# Tuning a minibinder against a thioredoxin family protein

The target is a thioredoxin family protein from Actinomycetota.

Target sequence, possibly a single domain: MEITLQYFDGCPNWTTVERQLTELISGRPDLTLRRELVATAEQAERIGFRGSPSILVDGIDPFAYPNAPVGLACRIYATPAGPAGAPTKAQLREVLGDV

Starting binder: GVREEFLREIVNLRRAFAEHDRPGKAEQLYELMLEYLGSIYVRWKKRIDEIEDEEERRRLEELMIRVLGRVKEGMREYVELRRELERR

Modelled complex:
């Protein structure tokens, strides 16, 4: 199962998500982490980038919602504590599946 | 261009804000919005400073400051209104 971290360098919190994903996949040989830098608005439109950070599980965004904006921007996540710049570690664990 | 790209990012931010506006969470959303507006200022200031035409740089910087200021002030007023509506 391939996990893709899509990020835009100018937005906060993607490095925290990278660290958490690395921790969550540790000891899981069935999971791989790939990083994809999104550098331009044209690239963001072409790939359907929903803002930084985005997490794809086998190419599918498990946090997507209808009409989510596409573009080179920072992303907002709904969490139990309210809106945030990233999912919680527990939310990330859920989308990676149980082992 | 720079102007259209900047305004598109602002439009997208406001759409994302509307999607994540929830009762009792307006202050958290405001704080996140402030962080993102700061990031936008830093990134777009760098891009504007690279423009060779001095008058275009000035006009774009003035536009950026005005737009960011209006978004920030509008959100602050909104949070205050939400507090009043949610009081017992």
């Amino acid at each position: 199962m391939e996990i893709t971290l899509q990020y835009f360098d100018g937005c906060p919190n993607w490095t925290t998500v990278e660290r958490q994903l690395t921790e969550l996949i540790s000891g899981r040989p069935d999971l791989t982490l790939r990083r994809e830098l999104v550098a331009t608005a044209e690239q963001a439109e072409r790939i359907g980038f929903r803002g930084s950070p985005s997490i794809l599980v086998d190419g599918i965004d498990p946090f997507a919602y209808p009409n989510a904006p596409v573009g080179l921007a920072c992303r907002i996540y709904a969490t139990p504590a309210g809106p945030a710049g990233a999912p919680t570690k527990a939310q990330l664990r859920e989308v990676l599946g149980d082992v | 261009g720079v102007r259209e790209e900047f305004l598109r990012e602002i439009v997208n931010l406001r759409r994302a804000f509307a999607e994540h506006d929830r009762p009792g969470k307006a202050e958290q959303l405001y704080e996140l919005m402030l962080e993102y507006l700061g990031s936008i200022y830093v990134r777009w200031k760098k891009r504007i400073d690279e423009i060779e035409d001095e008058e275009e740089r000035r006009r774009l910087e003035e536009l950026m400051i005005r737009v960011l200021g209006r978004v920030k002030e509008g959100m602050r007023e909104y949070v205050e209104l939400r507090r009043e509506l949610e009081r017992r």

All structures and binding effects described here are computed predictions, not measurements.

## Contacts around target Pro69 and Pro83

The first mutant puts glutamine in place of Asn12 and methionine in place of Leu29 in the binder, and is predicted to be highly unfavorable for binding. In the starting design, Asn12 on helix 1 rests on target Pro69 and hydrogen bonds to the backbone of target Val70, while Leu29 on helix 2 meets target Pro83. The longer side chains may fit poorly, but the mutant cannot be placed reliably on the target, so the cause is uncertain. The starting design remains the current lead.

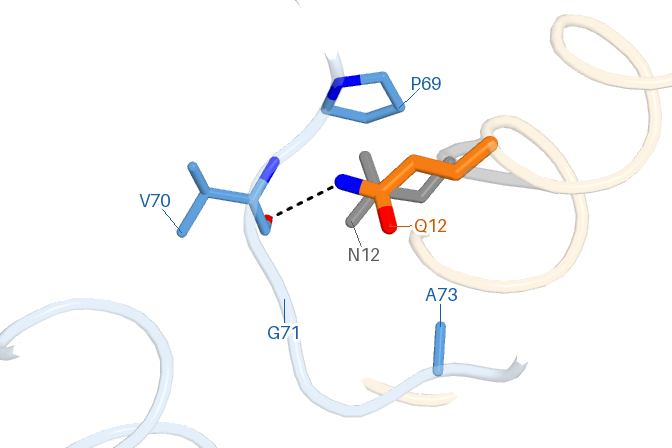
Glutamine in place of Asn12 near target Pro69 and Val70, with the old side chain gray, the new one orange and target residues blue. In every panel, a dashed line is a polar contact in that particular model; a bond that most other predictions lack is treated as absent in the text.

Next come tyrosines in place of both Arg15 and Gln28. The predicted call is sharply reduced binding. Arg15 normally bonds to the backbone of target Asn67 and lies against target Pro69, and Gln28 contacts target Pro83. No dependable binding mode emerges to show whether either ring is at fault, and the mutant is dropped.

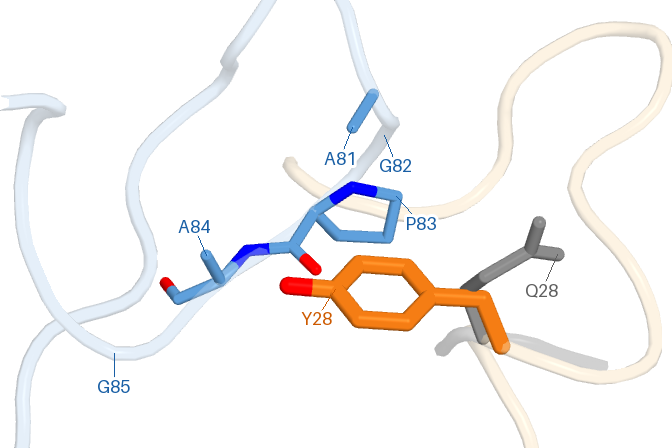
Tyrosine in place of Gln28, overlaid on the current lead's pose beside target Ala81 through Gly85.

## The target backbone from Cys74 to Ile76

With glutamine in place of Ala16 and phenylalanine in place of Tyr36, the binder is predicted to bind more strongly. Ala16 touches only target Ile76, whereas Gln16 also reaches target Pro69 and Arg75 and hydrogen bonds to the backbone of target Cys74 and Ile76. An amide can both donate and accept hydrogen bonds, which suits exposed loop backbone.

Phe36 gives up tyrosine's bond to the target Arg75 backbone and its contact with target Pro12, but stays on target Cys74 and Arg75 and adds Ile76. Either mutation could drive the gain, and both enter the current lead.

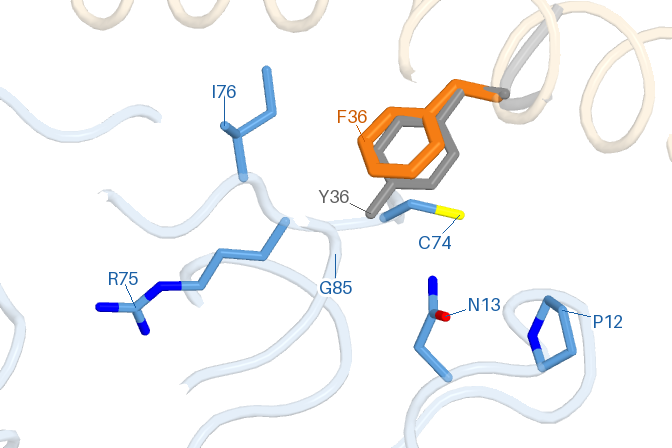
Phenylalanine in place of Tyr36, with target Pro12, Cys74, Arg75 and Ile76.

## Target Tyr65 and the edges of the site

When phenylalanine in place of Glu19 and valine in place of His20 are modeled, the complex is greatly destabilized. Phe19 keeps the contact with target Tyr65 and adds Pro69. His20, however, spans target Tyr65, Ile76 and Ala78 and bonds to the Ile76 backbone, while Val20 merely touches Ile76. Binder Asn12 also loses its hold on target Pro69 and Val70. Valine may be too short for this surface, and neither mutation is kept.

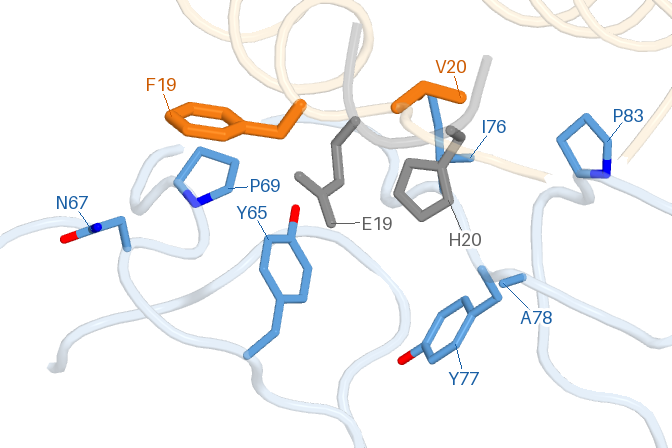
Valine in place of His20 and phenylalanine in place of Glu19, near target Tyr65, Pro69 and Ile76.

Valine in place of Glu5, with methionine in place of Gln28, is predicted to be very unfavorable for binding. Glu5 only grazes target Ala41, but in the current lead Gln28 lies along target Gly82 and Pro83 and bonds to the backbone of Ala81 and Pro83. Methionine cannot reproduce those bonds, a plausible cause, though the mutant gives no trustworthy complex to inspect. The current lead stands.

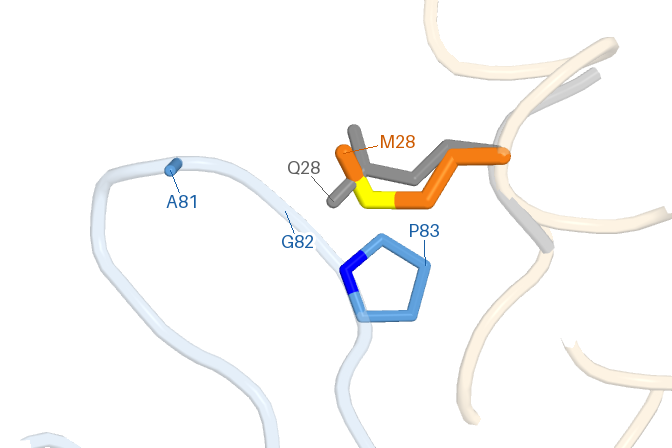
Methionine in place of Gln28, superimposed on the current lead's pose near target Ala81, Gly82 and Pro83.

For aspartate in place of Glu9 and glutamine in place of Ser39, the prediction is essentially no change in binding. Glu9's contact with target Ala73 gives way to a faint one with Leu72. Gln39 loses serine's bond to the target Gly10 backbone and only brushes that region, while binder Arg43 leaves target Gly10 and bonds to the target Leu72 backbone. These changes may offset one another, and the mutations are not carried forward.

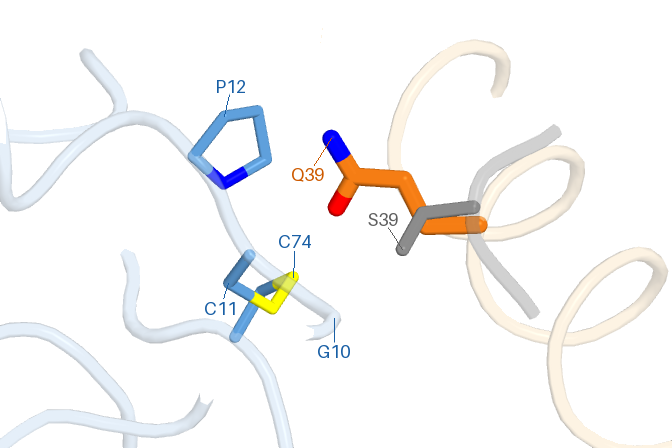
Glutamine in place of Ser39, with target Gly10, Cys11, Pro12 and Cys74.

## The surface around target Ile76

Following the introduction of tyrosine in place of Arg15 and phenylalanine in place of His20, the binder is expected to bind more strongly. Tyr15 preserves arginine's backbone bond to target Asn67 and its contact with Pro69, and also packs against Asn67. Phe20 forfeits histidine's hydrogen bond but covers target Tyr77 as well as Tyr65, Ile76 and Ala78, suggesting that this largely nonpolar patch welcomes a hydrophobic ring.

Both mutations join the current lead. Because Tyr15 is accommodated here, Tyr28 becomes the likelier culprit in the earlier double tyrosine mutant.

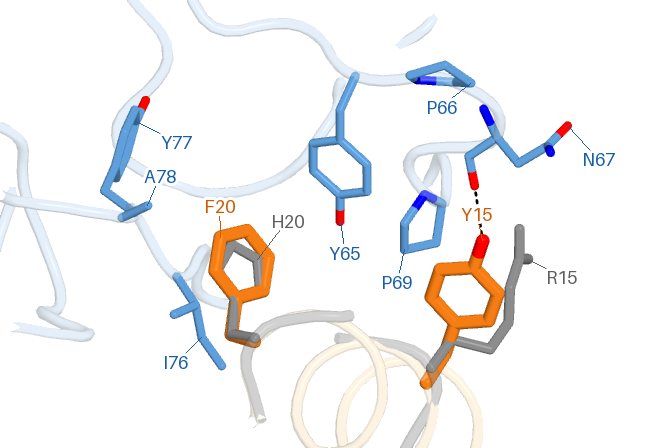
Phenylalanine in place of His20 and tyrosine in place of Arg15, with target Tyr65, Asn67, Pro69, Ile76 and Tyr77.

Modeling threonine in place of Phe20 and valine in place of Phe36 severely destabilizes the complex. Thr20 no longer reaches target Tyr65, and Val36 makes no lasting contact where the ring covered target Cys74 through Ile76. Short, branched side chains probably cannot bridge the distance from the helices to the target loop, and both rings stay.

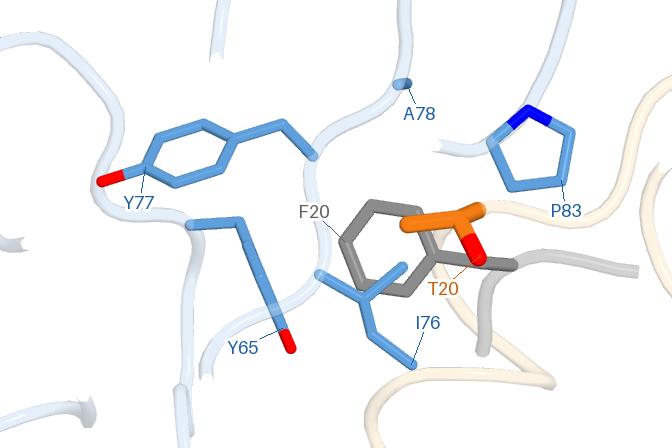
Threonine in place of Phe20, near target Tyr65, Ile76, Tyr77 and Ala78.

Valine in place of Phe20, together with threonine in place of Lys25, is computed to be strongly unfavorable for binding. This removes both the ring at position 20 and the loop lysine that rests on target Gly82. The mutant's placement is too uncertain to give new contacts, though the result echoes the earlier Val20 mutant. It is set aside.

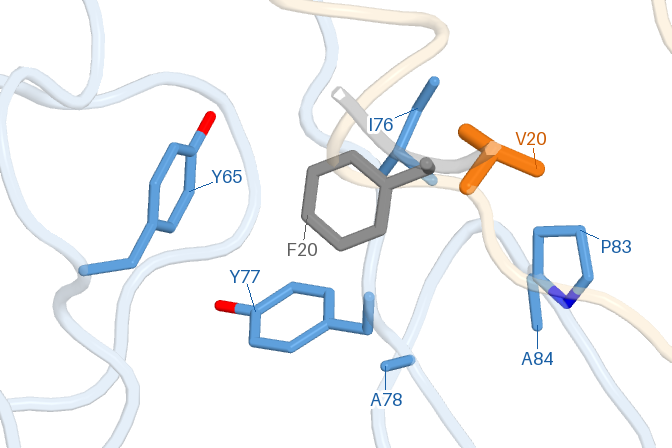
Valine in place of Phe20, laid onto the current lead's pose near target Tyr65, Ile76 and Ala78.

## Along binder helix 2

The next mutant has alanine in place of Leu29 and phenylalanine in place of Met33. The predicted call is reduced binding. Ala29 scarcely reaches target Pro83, which leucine covers, and Phe33 fails to maintain methionine's contact with target Ile76. Binder Gln28 also stops packing on that proline. New contacts elsewhere, such as binder Phe17 on target Ile76, apparently do not compensate, so the current lead is unchanged.

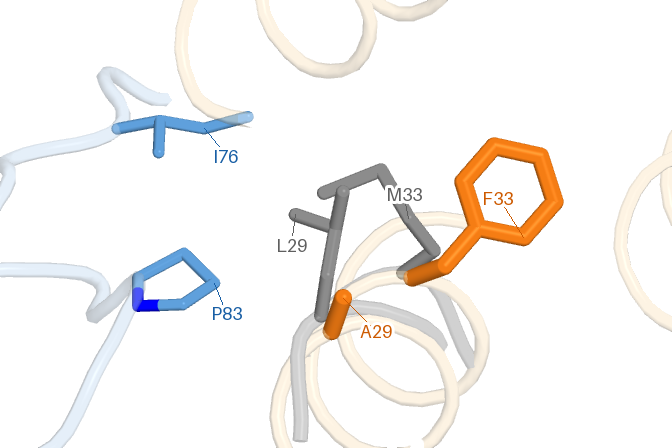
Alanine in place of Leu29 and phenylalanine in place of Met33, with target Ile76 and Pro83.

With phenylalanine in place of Leu29 and threonine in place of Ser39, the binder is predicted to bind far more weakly. Phe29 still meets target Pro83, while Thr39 trades the backbone bond to target Gly10 for contacts with Pro12 and Cys74. On the other helix, binder Tyr15 loses target Asn67, hinting that added bulk shifts how the binder sits. Neither mutation is retained.

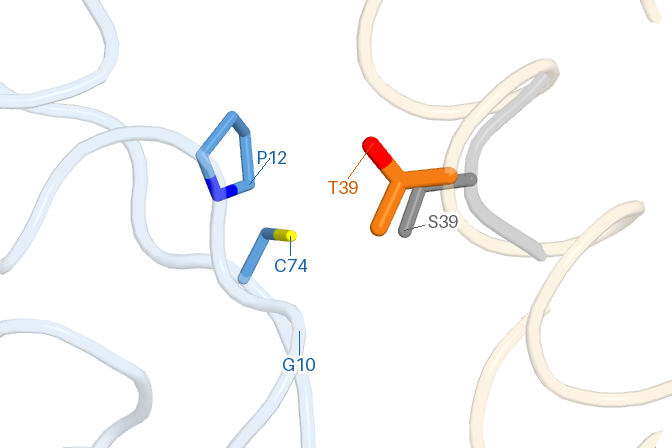
Threonine in place of Ser39, with target Gly10, Pro12 and Cys74.

## Along binder helix 1

When arginine in place of Tyr15 and alanine in place of Phe20 are modeled, the complex is greatly destabilized. Arg15 still bonds to the target Asn67 backbone and touches Pro69, but Ala20 only skims the patch that phenylalanine covers. Since arginine serves in earlier leads, the missing ring at position 20 is the likelier cause. The current lead holds.

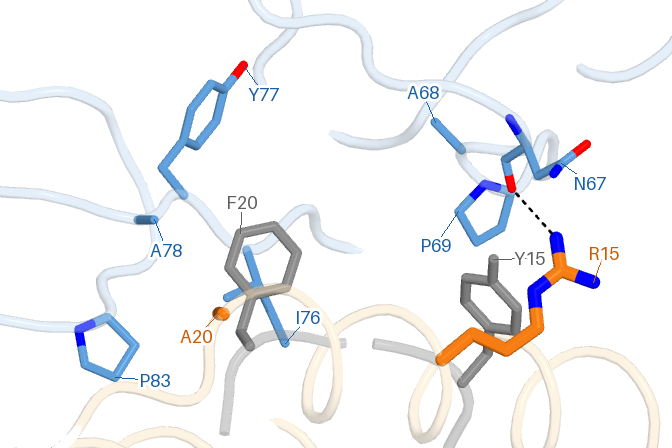
Arginine in place of Tyr15 and alanine in place of Phe20, near target Asn67, Pro69, Ile76 and Ala78.

Valine in place of Asn12, with leucine in place of Gln16, is predicted to be about neutral for binding. Val12 keeps the contacts with target Pro69 and Ala73. Leu16 loses glutamine's backbone bonds but sits against target Pro69 and Ile76, and binder Glu35 gains a hydrogen bond to target Asn13. Nonpolar packing and the new bond may make up the loss. The mutant is not adopted.

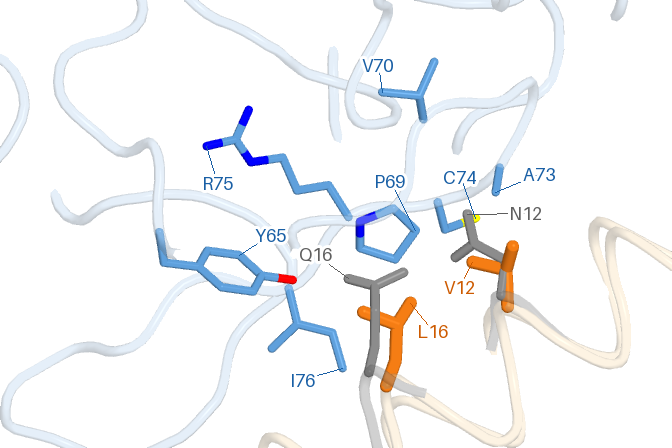
Leucine in place of Gln16 and valine in place of Asn12, with target Pro69, Ala73, Cys74 and Ile76.

## Behind the contact face

Next are phenylalanine in place of Leu37 and tyrosine in place of Trp44. The prediction is enhanced binding. Neither helix 2 position touches the target consistently, before or after, and binder Gln16 even loses its contact with target Arg75, so the contacts do not explain the gain. Altered packing within the binder is one possibility. Both mutations pass into the current lead.

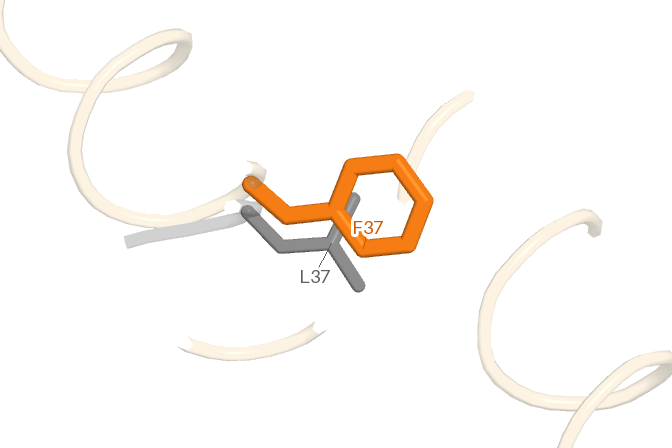
Phenylalanine in place of Leu37, with no target residue near enough to be shown.

## The target loop from Tyr65 to Gly85

Following the introduction of methionine in place of Phe20 and alanine in place of Gln28, the binder is expected to bind more weakly. Met20 retains target Tyr65 and Ile76 but misses Tyr77 and Ala78. Ala28 touches target Pro83 without glutamine's backbone bonds, and binder Lys25 loses its own bond to target Ala81. Thinner packing and lost hydrogen bonds may both contribute, and the mutant is discarded.

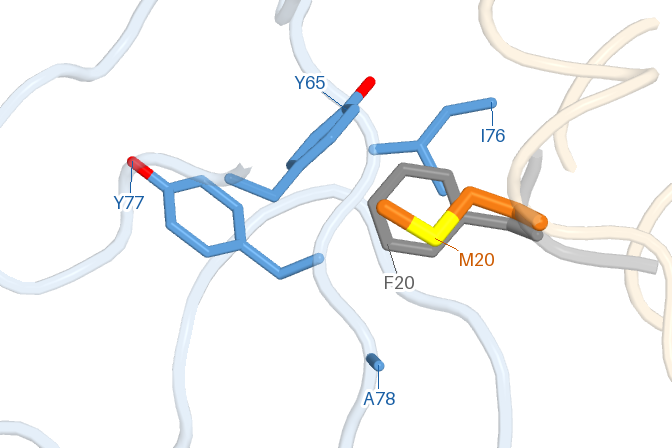
Methionine in place of Phe20, with target Tyr65, Ile76, Tyr77 and Ala78.

Modeling glutamine in place of Glu19 and valine in place of Leu32 leaves the complex largely unaffected. Gln19 rests on target Tyr65 as glutamate does, suggesting that the charge matters little. Val32 keeps target Ala84 but loses Ile76 and Pro83, perhaps offset by binder Leu29 now reaching target Ile76. The current lead stays as it is.

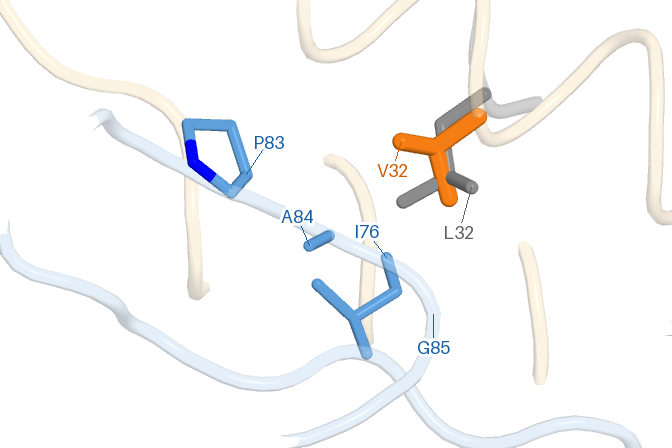
Valine in place of Leu32, near target Ile76, Pro83, Ala84 and Gly85.

Serine in place of Tyr15, with methionine in place of Gln16, is predicted to be highly unfavorable for binding. Ser15 loses tyrosine's grip on target Asn67 and Pro69. Met16 keeps target Pro69 and Ile76 but lacks the backbone bonds. Leu16 makes the same contacts in a neutral mutant, so suspicion falls mainly on serine. Neither mutation is kept.

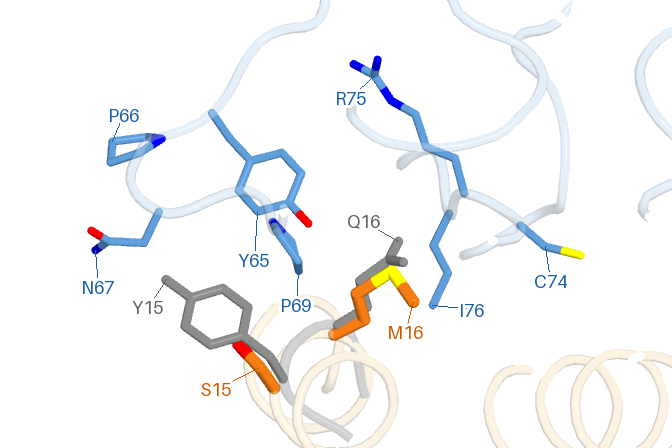
Methionine in place of Gln16 and serine in place of Tyr15, with target Asn67, Pro69, Cys74 and Ile76.

## The whole interface

The best design carries the mutations to Tyr15, Gln16, Phe20, Phe36, Phe37 and Tyr44. Its interface is modeled with confidence, and its predicted binding is far better than that of the starting design.

Final binder: GVREEFLREIVNLRYQFAEFDRPGKAEQLYELMLEFFGSIYVRYKKRIDEIEDEEERRRLEELMIRVLGRVKEGMREYVELRRELERR

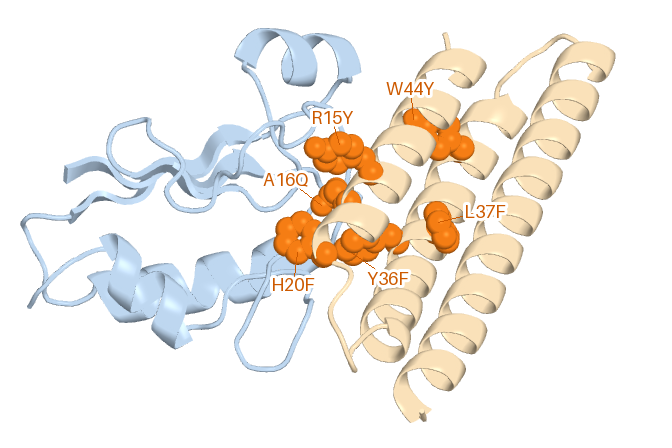
The final complex, with the target pale blue, the binder pale orange and side chains that differ from the start as orange spheres.

The predictions favor a binder that covers the target loop around Pro69, Ile76 and Pro83 while hydrogen bonding to its exposed backbone. Because the mutations come in pairs, preferences at single positions are inferences.

On binder helix 1, they favor an aromatic ring at position 20, preferably phenylalanine, and a side chain at 15 long enough to bond to target Asn67, such as tyrosine or arginine. Glutamine suits position 16, although leucine appears tolerated. On helix 2, they favor glutamine at 28 for backbone bonds, leucine at 29 against target Pro83 and a ring at 36, with Phe37 and Tyr44 together away from the contact face.

Binder positions 9, 12, 19, 32 and 39 each accept at least one alternative with little predicted effect. The changes to avoid, on these predictions, are small side chains at 15, 20 or 36, loss of the amide at 28, and either shrinking or enlarging Leu29.